Client: The target is a CENP-V/GFA domain-containing protein: MSDFQTETTPTARKQHKCCECYGVIGPGQKYQLITGSWDGDMDTFKTCIPCVEARTWATAQPEWGGDGEHLYYFGRLDVDLADLAPEIRSQDGRRFHAYRLQALMSRRRNAGRASRAAA

The starting minibinder is: GLEERIRRAEADLELMRRVLERLRIPPEIKRAIREEIAELQERLRERLEAVRAGADEAEEAERLIEVRRGIRELRKQMFRESPAAMFLFARLQ

Structure prediction before any mutation:
């Protein structure tokens, strides 16, 4: 059984939910679509661009200790940011940035929850 | 707080353990990773006990960083042995 994945950046034709922040990906917005196969099962993961940028930033930090692409799992971004922030000891503002990214993810989650409840 | 961070790490390792058992990788590699997970779980248990016993928070925060680095290195190893780990984490959490 072969495993594979593909990545595209389509424009949404309908509303989707971001796998990381659970916020709204609305029609007309670009998003990351990753489709993969594991043991014959196909899975798809849709990530809003702000979360893609946050993940890219987080996995690029020296404190993360990796090459970026191979050290994240879908649905874990908010936890990963929460664990990364206290490890950033430098006074260069990066710890604050990690906390800010978490807050922005939470804002999108709350807005998405409100939007879905109204539908 | 520090105890909440330790509990998150414990949950992460337990998820890693559940993912590992479902990975289709050579048994000897799976056993080696299982042992590393168990070692990290024990180190976290020790840190949690120390924090609850009133150990210095700054010192325990530093020790937790070392454990978290070990966890990330092990996640890296699991992913390199089988990229399927990426999808299993999403399914099992």
């Amino acid at each position: 059984m072969s495993d594979f994945q593909t990545e595209t950046t389509p424009t949404a034709r309908k509303q989707h939910k971001c796998c990381e922040c659970y916020g709204v990906i609305g029609p007309g917005q670009k998003y990351q679509l990753i489709t993969g196969s594991w043991d014959g099962d196909m899975d798809t993961f849709k990530t809003c661009i702000p979360c893609v940028e946050a993940r890219t930033w987080a996995t690029a930090q020296p404190e993360w200790g990796g090459d970026g692409e191979h050290l994240y799992y879908f649905g874990r971004l908010d936890v990963d940011l929460a664990d990364l922030a206290p490890e950033i000891r430098s006074q260069d503002g990066r710890r604050f940035h990690a906390y800010r990214l978490q807050a922005l993810m939470s804002r999108r989650r709350n807005a998405g929850r409100a939007s879905r409840a109204a539908a | 707080g520090l105890e909440e961070r330790i509990r998150r790490a414990e949950a992460d390792l337990e998820l890693m353990r559940r993912v590992l058992e479902r990975l289709r990788i050579p048994p000897e590699i799976k056993r080696a990773i299982r042992e590393e997970i168990a070692e990290l779980q024990e180190r976290l248990r020790e840190r949690l006990e120390a924090v609850r016993a009133g150990a210095d928070e700054a010192e325990e925060a530093e020790r937790l960083i070392e454990v978290r680095r070990g966890i990330r290195e092990l996640r890296k190893q699991m992913f390199r042995e089988s990229p399927a780990a990426m999808f299993l984490f999403a399914r099992l959490q």

Consultant: All structures and binding outcomes here are computed, not measured.

Client: The first trial edits binder helix 4: Phe89 to Ile and Arg91 to Tyr. Phe89 rests on target Tyr73, and Arg91 forms salt bridges with target Asp41 and Asp43. Is binding tightened or loosened?

Consultant: Loosened, by the look of the prediction. Ile89 still meets Tyr73, but Tyr91 only grazes Asp43. Losing the charge pairing probably hurts, though the edits aren't separated.

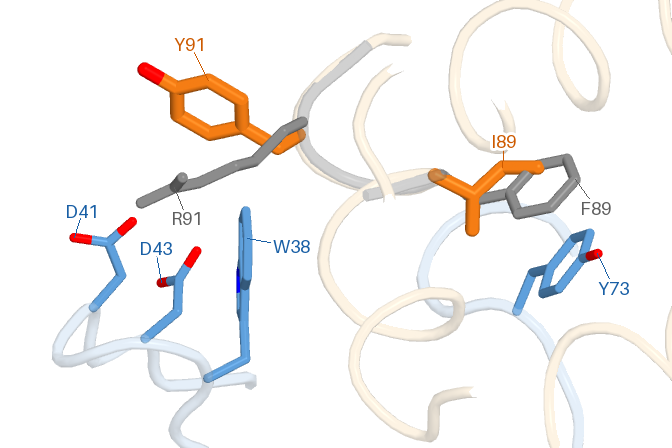
Phe89 to Ile and Arg91 to Tyr by target Asp41, Asp43 and Tyr73, with old side chains gray, new ones orange and target residues blue. Only one of the repeated predictions is pictured each time, with dashes for its possible hydrogen bonds; the text counts only contacts that most of the models share.

Client: Next, Arg72 to Glu and Arg80 to Gln in helix 3. Arg72 pairs with target Glu87, lies against Trp64 and hydrogen-bonds to the Glu63 and Trp64 backbone; Arg80 has no lasting contact. Worth it?

Consultant: Probably not; binding is predicted to fall sharply, with no reliable placement of the binder. Glu72 would plausibly repel target Glu87.

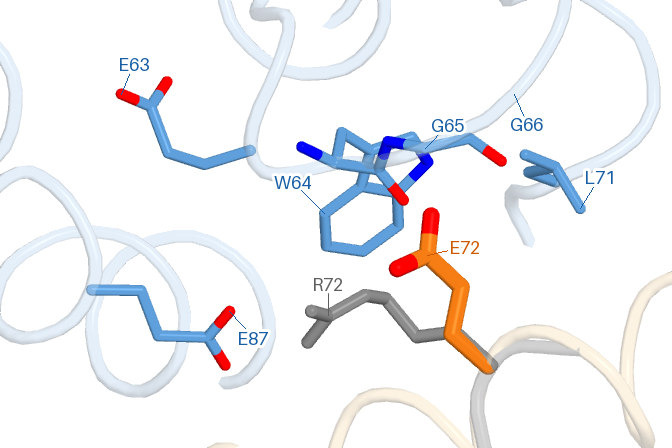
Arg72 to Glu, overlaid on the earlier design's pose, near target Glu63, Trp64 and Glu87.

Client: How would Phe87 to Ile change engagement? This helix 4 residue sits against target Gly36, Phe45 and Phe74.

Consultant: It strengthens predicted engagement and becomes the best design so far. Ile87 touches target Gly36 and Asp43. Binder Leu15 and Gln93 gain target Tyr73, and binder Phe79 gains Tyr72, so the smaller side chain may let the binder settle differently.

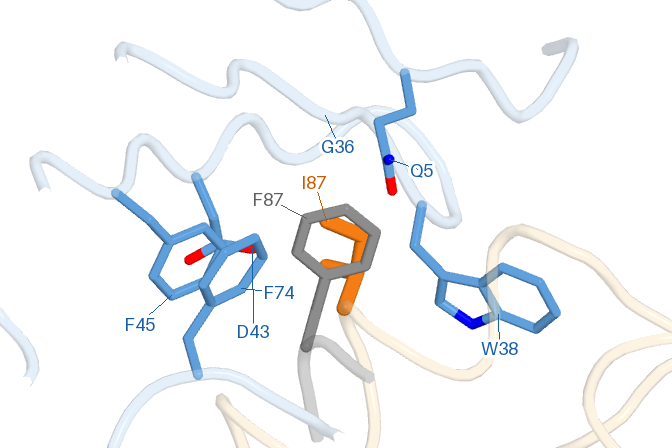
Phe87 to Ile among target Gly36, Asp43, Phe45 and Phe74.

Client: Keeping Ile87, take Leu15 to Val, Arg24 to Pro and Phe79 to Leu. Helix 1's Leu15 touches target Tyr73, loop residue Arg24 pairs with Asp3 and Asp39, and helix 3's Phe79 covers His70, Leu71 and Tyr72. Better or worse?

Consultant: Worse, as predicted. Val15 loses Tyr73, Leu79 loses His70, and Pro24 trades its salt bridges for contact with target Trp38. Any of these could contribute.

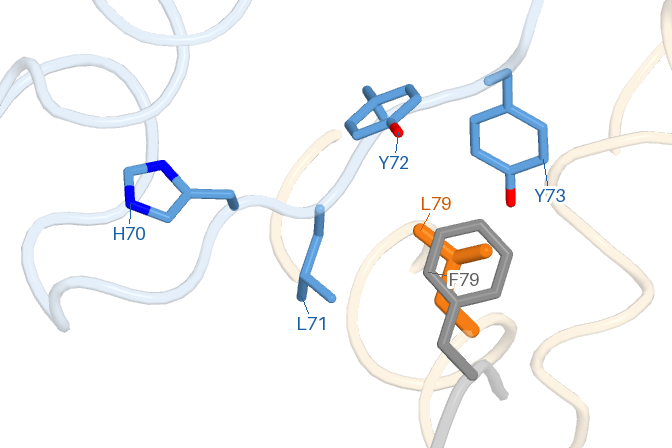
Phe79 to Leu beside target His70, Leu71 and Tyr72.

Client: Would Arg24 to Ser with Ile87 to Phe help or hurt? Arg24 has those salt bridges, and Ile87 touches target Gly36 and Asp43.

Consultant: Hurt, in the prediction. Ser24 makes no lasting contact. Phe87 reaches target Gln5, Ile34, Gly36 and Phe45, but the Tyr72 and Tyr73 contacts that arrived with Ile87 vanish, which may explain the decline.

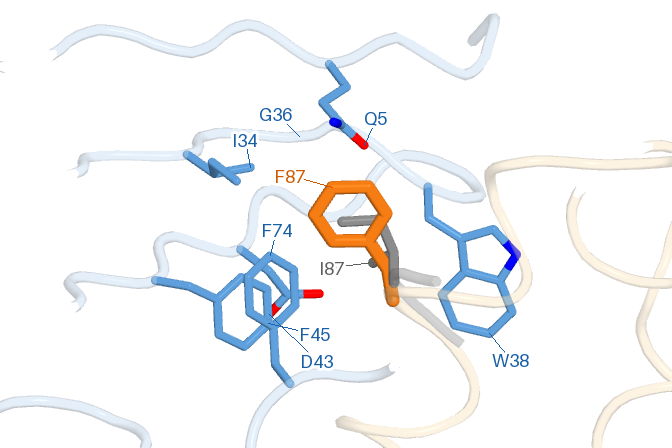
Ile87 to Phe near target Gln5, Ile34, Gly36 and Phe45.

Client: What do you expect from Leu23 to Asp, Ile65 to Val and Phe89 to Leu? Loop residue Leu23 brushes target Trp38, helix 3's Ile65 leans on Glu87, and Phe89 on Tyr73.

Consultant: Binding is likely much impaired, and no dependable complex emerges. Shrinking hydrophobic side chains while adding an acid near an acidic surface could be responsible.

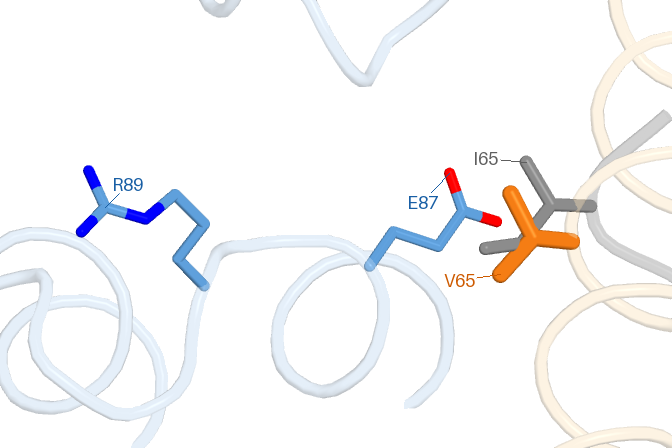
Ile65 to Val near target Glu87 and Arg89.

Client: With Leu23 to Gln and, in helix 3, Glu73 to Ile, is binding tightened or loosened? The old residues only skim target Trp38 and Gly65, respectively.

Consultant: Greatly loosened, by the prediction, which leaves the binder's position uncertain. Such faint contacts don't explain it. Leu23 may support the binder's own fold, but neither replacement there comes alone.

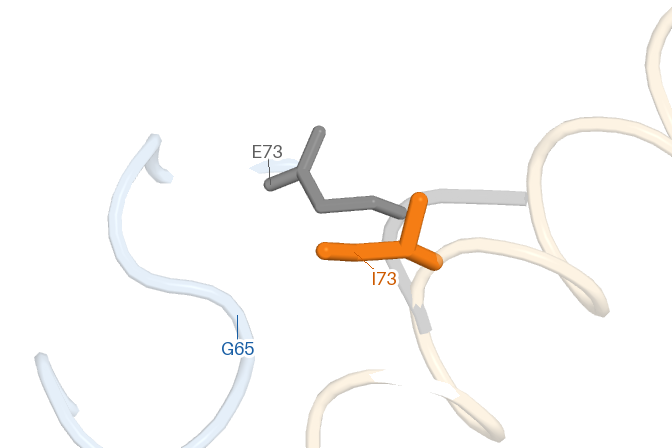
Glu73 to Ile beside target Gly65.

Client: I'm thinking about Glu62 to Arg, Glu73 to Arg and Ala90 to Val. Helix 3's Glu62 pairs with target Arg89, Glu73 skims Gly65, and helix 4's Ala90 touches Phe45. Worth it?

Consultant: Probably not; a large drop in binding is predicted. Neither new arginine finds a lasting partner, while Val90 meets target Phe45 and Phe74. Reversing the charge opposite Arg89 is a plausible cause.

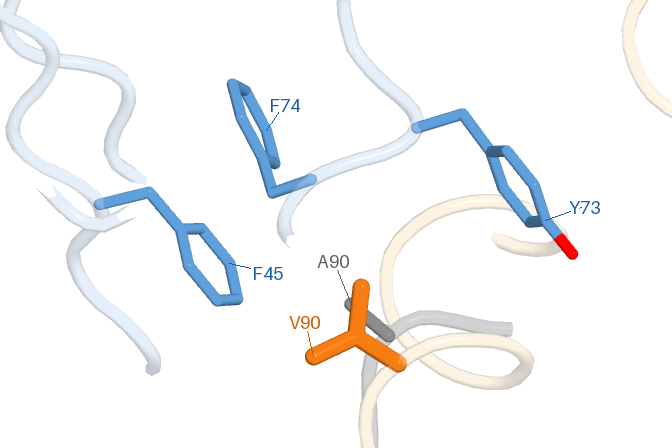
Ala90 to Val by target Phe45 and Phe74.

Client: How would Arg68 to Met and Arg72 to Gln change engagement? On helix 3, Arg68 pairs with target Asp83, while Arg72 holds Glu87, Trp64 and nearby backbone.

Consultant: They greatly weaken predicted engagement, leaving no trustworthy binding arrangement. Neutral side chains cannot form those salt bridges, so this acidic patch seems to need positive partners.

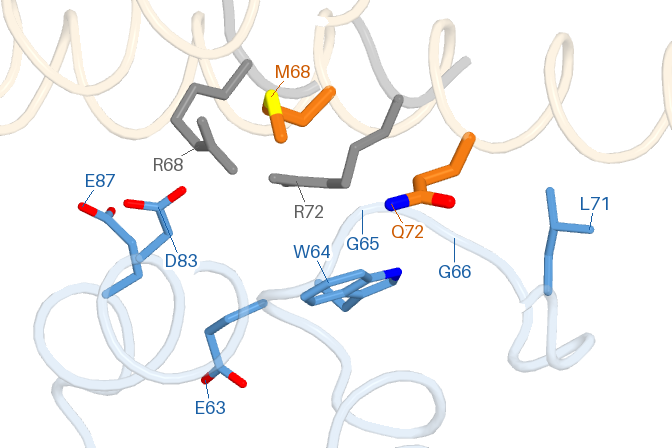
Arg68 to Met and Arg72 to Gln near target Trp64, Asp83 and Glu87.

Client: Does Arg24 to His alone, at the loop position pairing with target Asp3 and Asp39, leave binding better or worse?

Consultant: Neither; predicted binding is about equal, and the edit isn't kept. His24 only brushes target Asp3, Trp38 and Asp39. Those salt bridges appear dispensable, perhaps because they are exposed to water.

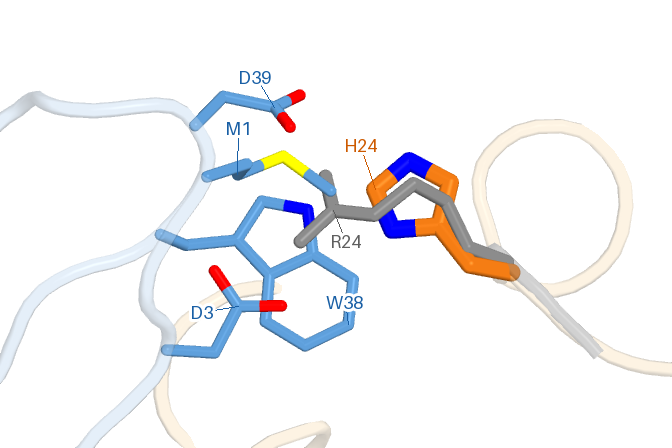
Arg24 to His near target Asp3, Trp38 and Asp39.

Client: Would Met16 to Gln and Arg75 to Met help or hurt? Helix 1's Met16 has no lasting contact; helix 3's Arg75 now only grazes target Trp64, His70, Leu71 and Tyr73.

Consultant: Help, by the prediction, making this the best design so far. Met75 nestles against target Leu71 and Tyr73, while Gln16 stays off the interface. A flexible nonpolar chain may suit that hydrophobic loop, though the gain belongs to the pair.

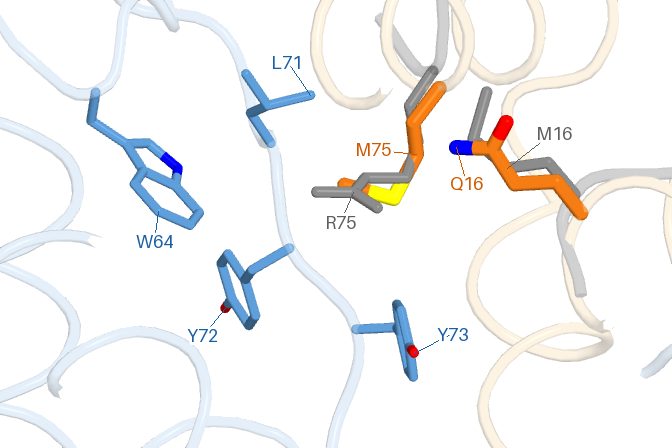
Met16 to Gln and Arg75 to Met, with target Leu71, Tyr72 and Tyr73.

Client: Building on that, what do you expect from Asp12 to Glu, Phe79 to Ile and Ile87 to Phe? Helix 1's Asp12 pairs with target Arg76 but lies near the like-charged Asp83. Phe79 touches target Leu71 and Tyr72, and Ile87 touches Asp43 and Phe45.

Consultant: Binding is likely improved, and this becomes the best design so far. Glu12 keeps Arg76 without crowding Asp83, Ile79 retains both partners, and Phe87 spreads across target Gln5, Gly36, Trp38, Asp43 and Phe45. Isoleucine beat phenylalanine at 87 earlier, so either the ring's value depends on its surroundings or the other edits outweigh its cost.

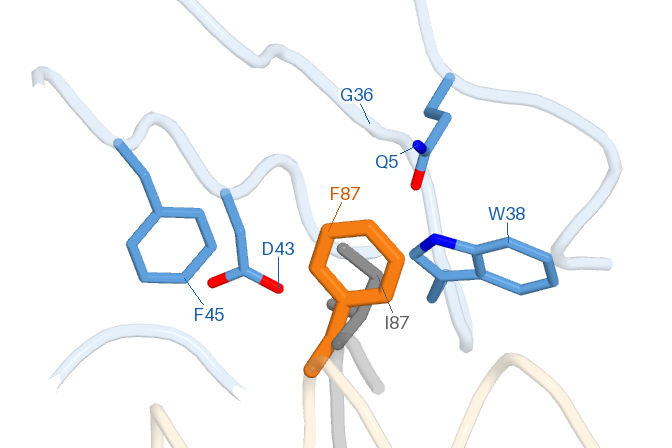
Ile87 to Phe among target Gln5, Gly36, Trp38, Asp43 and Phe45.

Client: From there, take Arg68 to His, Arg72 to Tyr and Phe89 to Trp. The arginines pair with target Asp83 and Glu87, and Phe89 touches Tyr73. Tightened or loosened?

Consultant: Much loosened, as modelled. His68 only skims the acids, and Tyr72 keeps just target Trp64. Binder Trp89 adds target Gly75 and Arg76, but that apparently cannot offset the lost salt bridges.

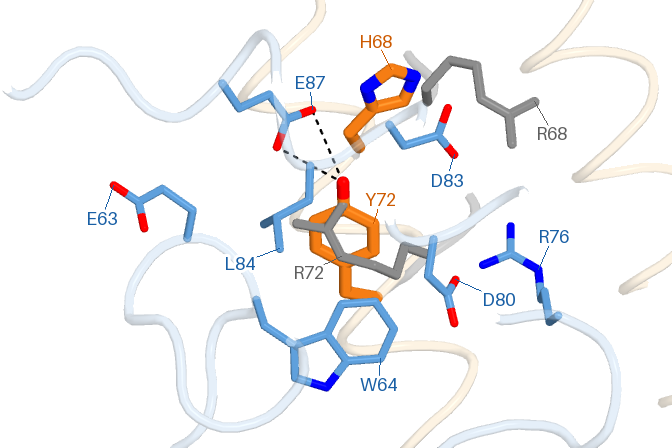
Arg68 to His and Arg72 to Tyr near target Trp64, Asp83 and Glu87.

Client: How about Met75 to Arg, Phe87 to Arg and Phe89 to Tyr? Met75 lies against target Tyr72, Tyr73 and Arg76, Phe87 covers the strands around Phe45, and Phe89 meets Tyr73. Worth it?

Consultant: Probably not; predicted binding falls steeply. Arg75 pairs with target Asp80 but sits near Arg76. Binder Arg87 hydrogen-bonds to target Gln5 and the Ser37 backbone, and Tyr89 adds contact with Arg76. Repulsion and the cost of burying charge may outweigh those gains.

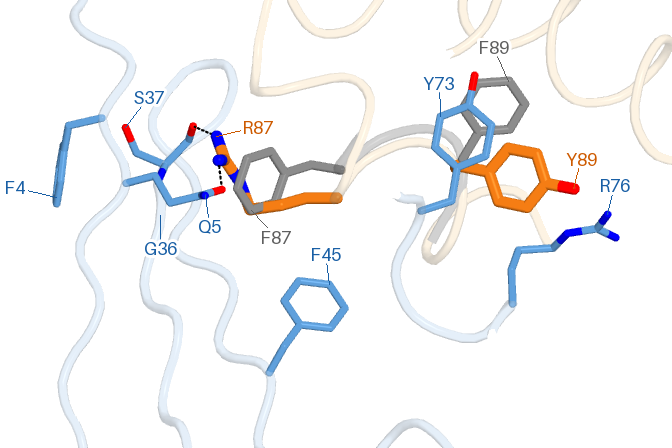
Phe87 to Arg and Phe89 to Tyr near target Gln5, Ser37, Phe45 and Tyr73.

Client: How would Glu62 to Tyr, Arg72 to Trp and Phe87 to Ser change engagement? Glu62 pairs with target Arg89, Arg72 with Glu87, and Phe87 covers those strands.

Consultant: They weaken predicted engagement greatly. Tyr62 has no lasting partner. Trp72 touches target Trp64, Asp83, Leu84 and Glu87 without pairing charges, and Ser87 hydrogen-bonds to Asp43 but covers less surface. Lost salt bridges and thinner packing probably both matter.

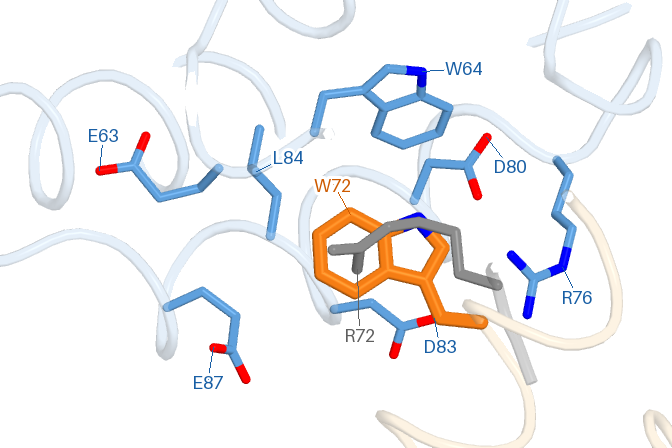
Arg72 to Trp among target Trp64, Asp83, Leu84 and Glu87.

Client: Do Arg68 to Tyr and Arg69 to Lys leave binding better or worse? These helix 3 neighbours pair with target Asp83 and Glu87, respectively.

Consultant: Far worse, by the prediction. Both still touch their partners, but neither forms a salt bridge, even though lysine is positive. Contact alone seems insufficient here.

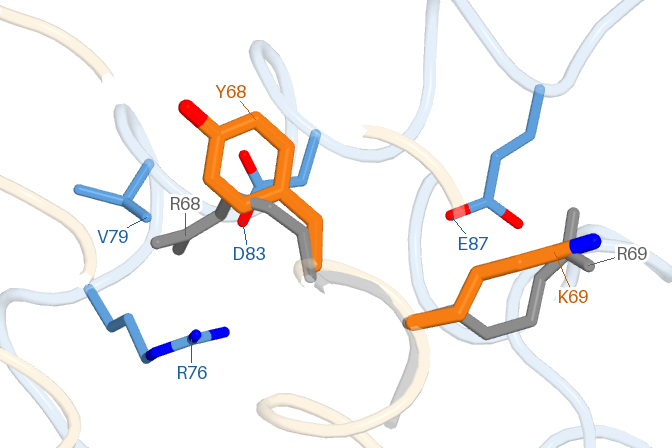
Arg68 to Tyr and Arg69 to Lys near target Asp83 and Glu87.

Client: Which design is best overall?

Consultant: The one carrying Asp12 to Glu, Met16 to Gln, Arg75 to Met and Phe79 to Ile, with Phe87 restored. It is predicted to bind far better than the start, through a confidently modelled interface: GLEERIRRAEAELELQRRVLERLRIPPEIKRAIREEIAELQERLRERLEAVRAGADEAEEAERLIEVRRGIRELMKQMIRESPAAMFLFARLQ

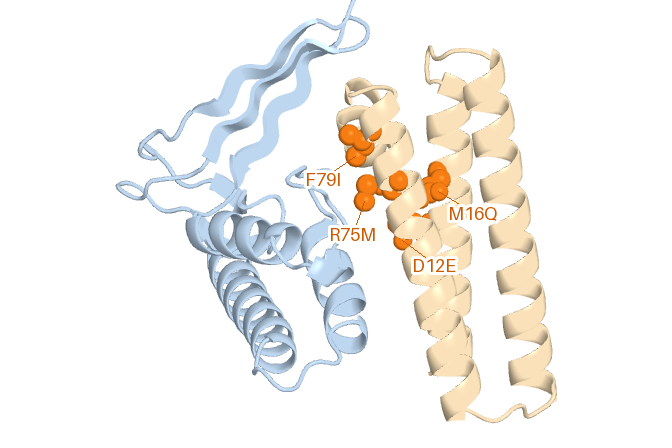
The final complex, with the target pale blue, the binder pale orange and side chains that differ from the start as orange spheres.

Client: What does this target want from a binder?

Consultant: The predictions favor matched charges around hydrophobic contacts. Binder Arg68, Arg69 and Arg72 face target Asp83 and Glu87, and binder Arg91 faces Asp41 and Asp43. Binder Glu12 and Glu62 answer target Arg76 and Arg89.

They also favor nonpolar binder residues, Met75, Ile79, Met86 and Phe89, along the target's Leu71 to Tyr73 loop. On the strands near target Phe45, binder position 87 suits isoleucine or phenylalanine depending on context, with Ala90 alongside. Binder Arg24 looks replaceable.

Avoid neutralizing or reversing the helix 3 charge pairs, making position 87 polar, or assuming Leu23 is free to change. Each accompanies large predicted losses, though always with other edits.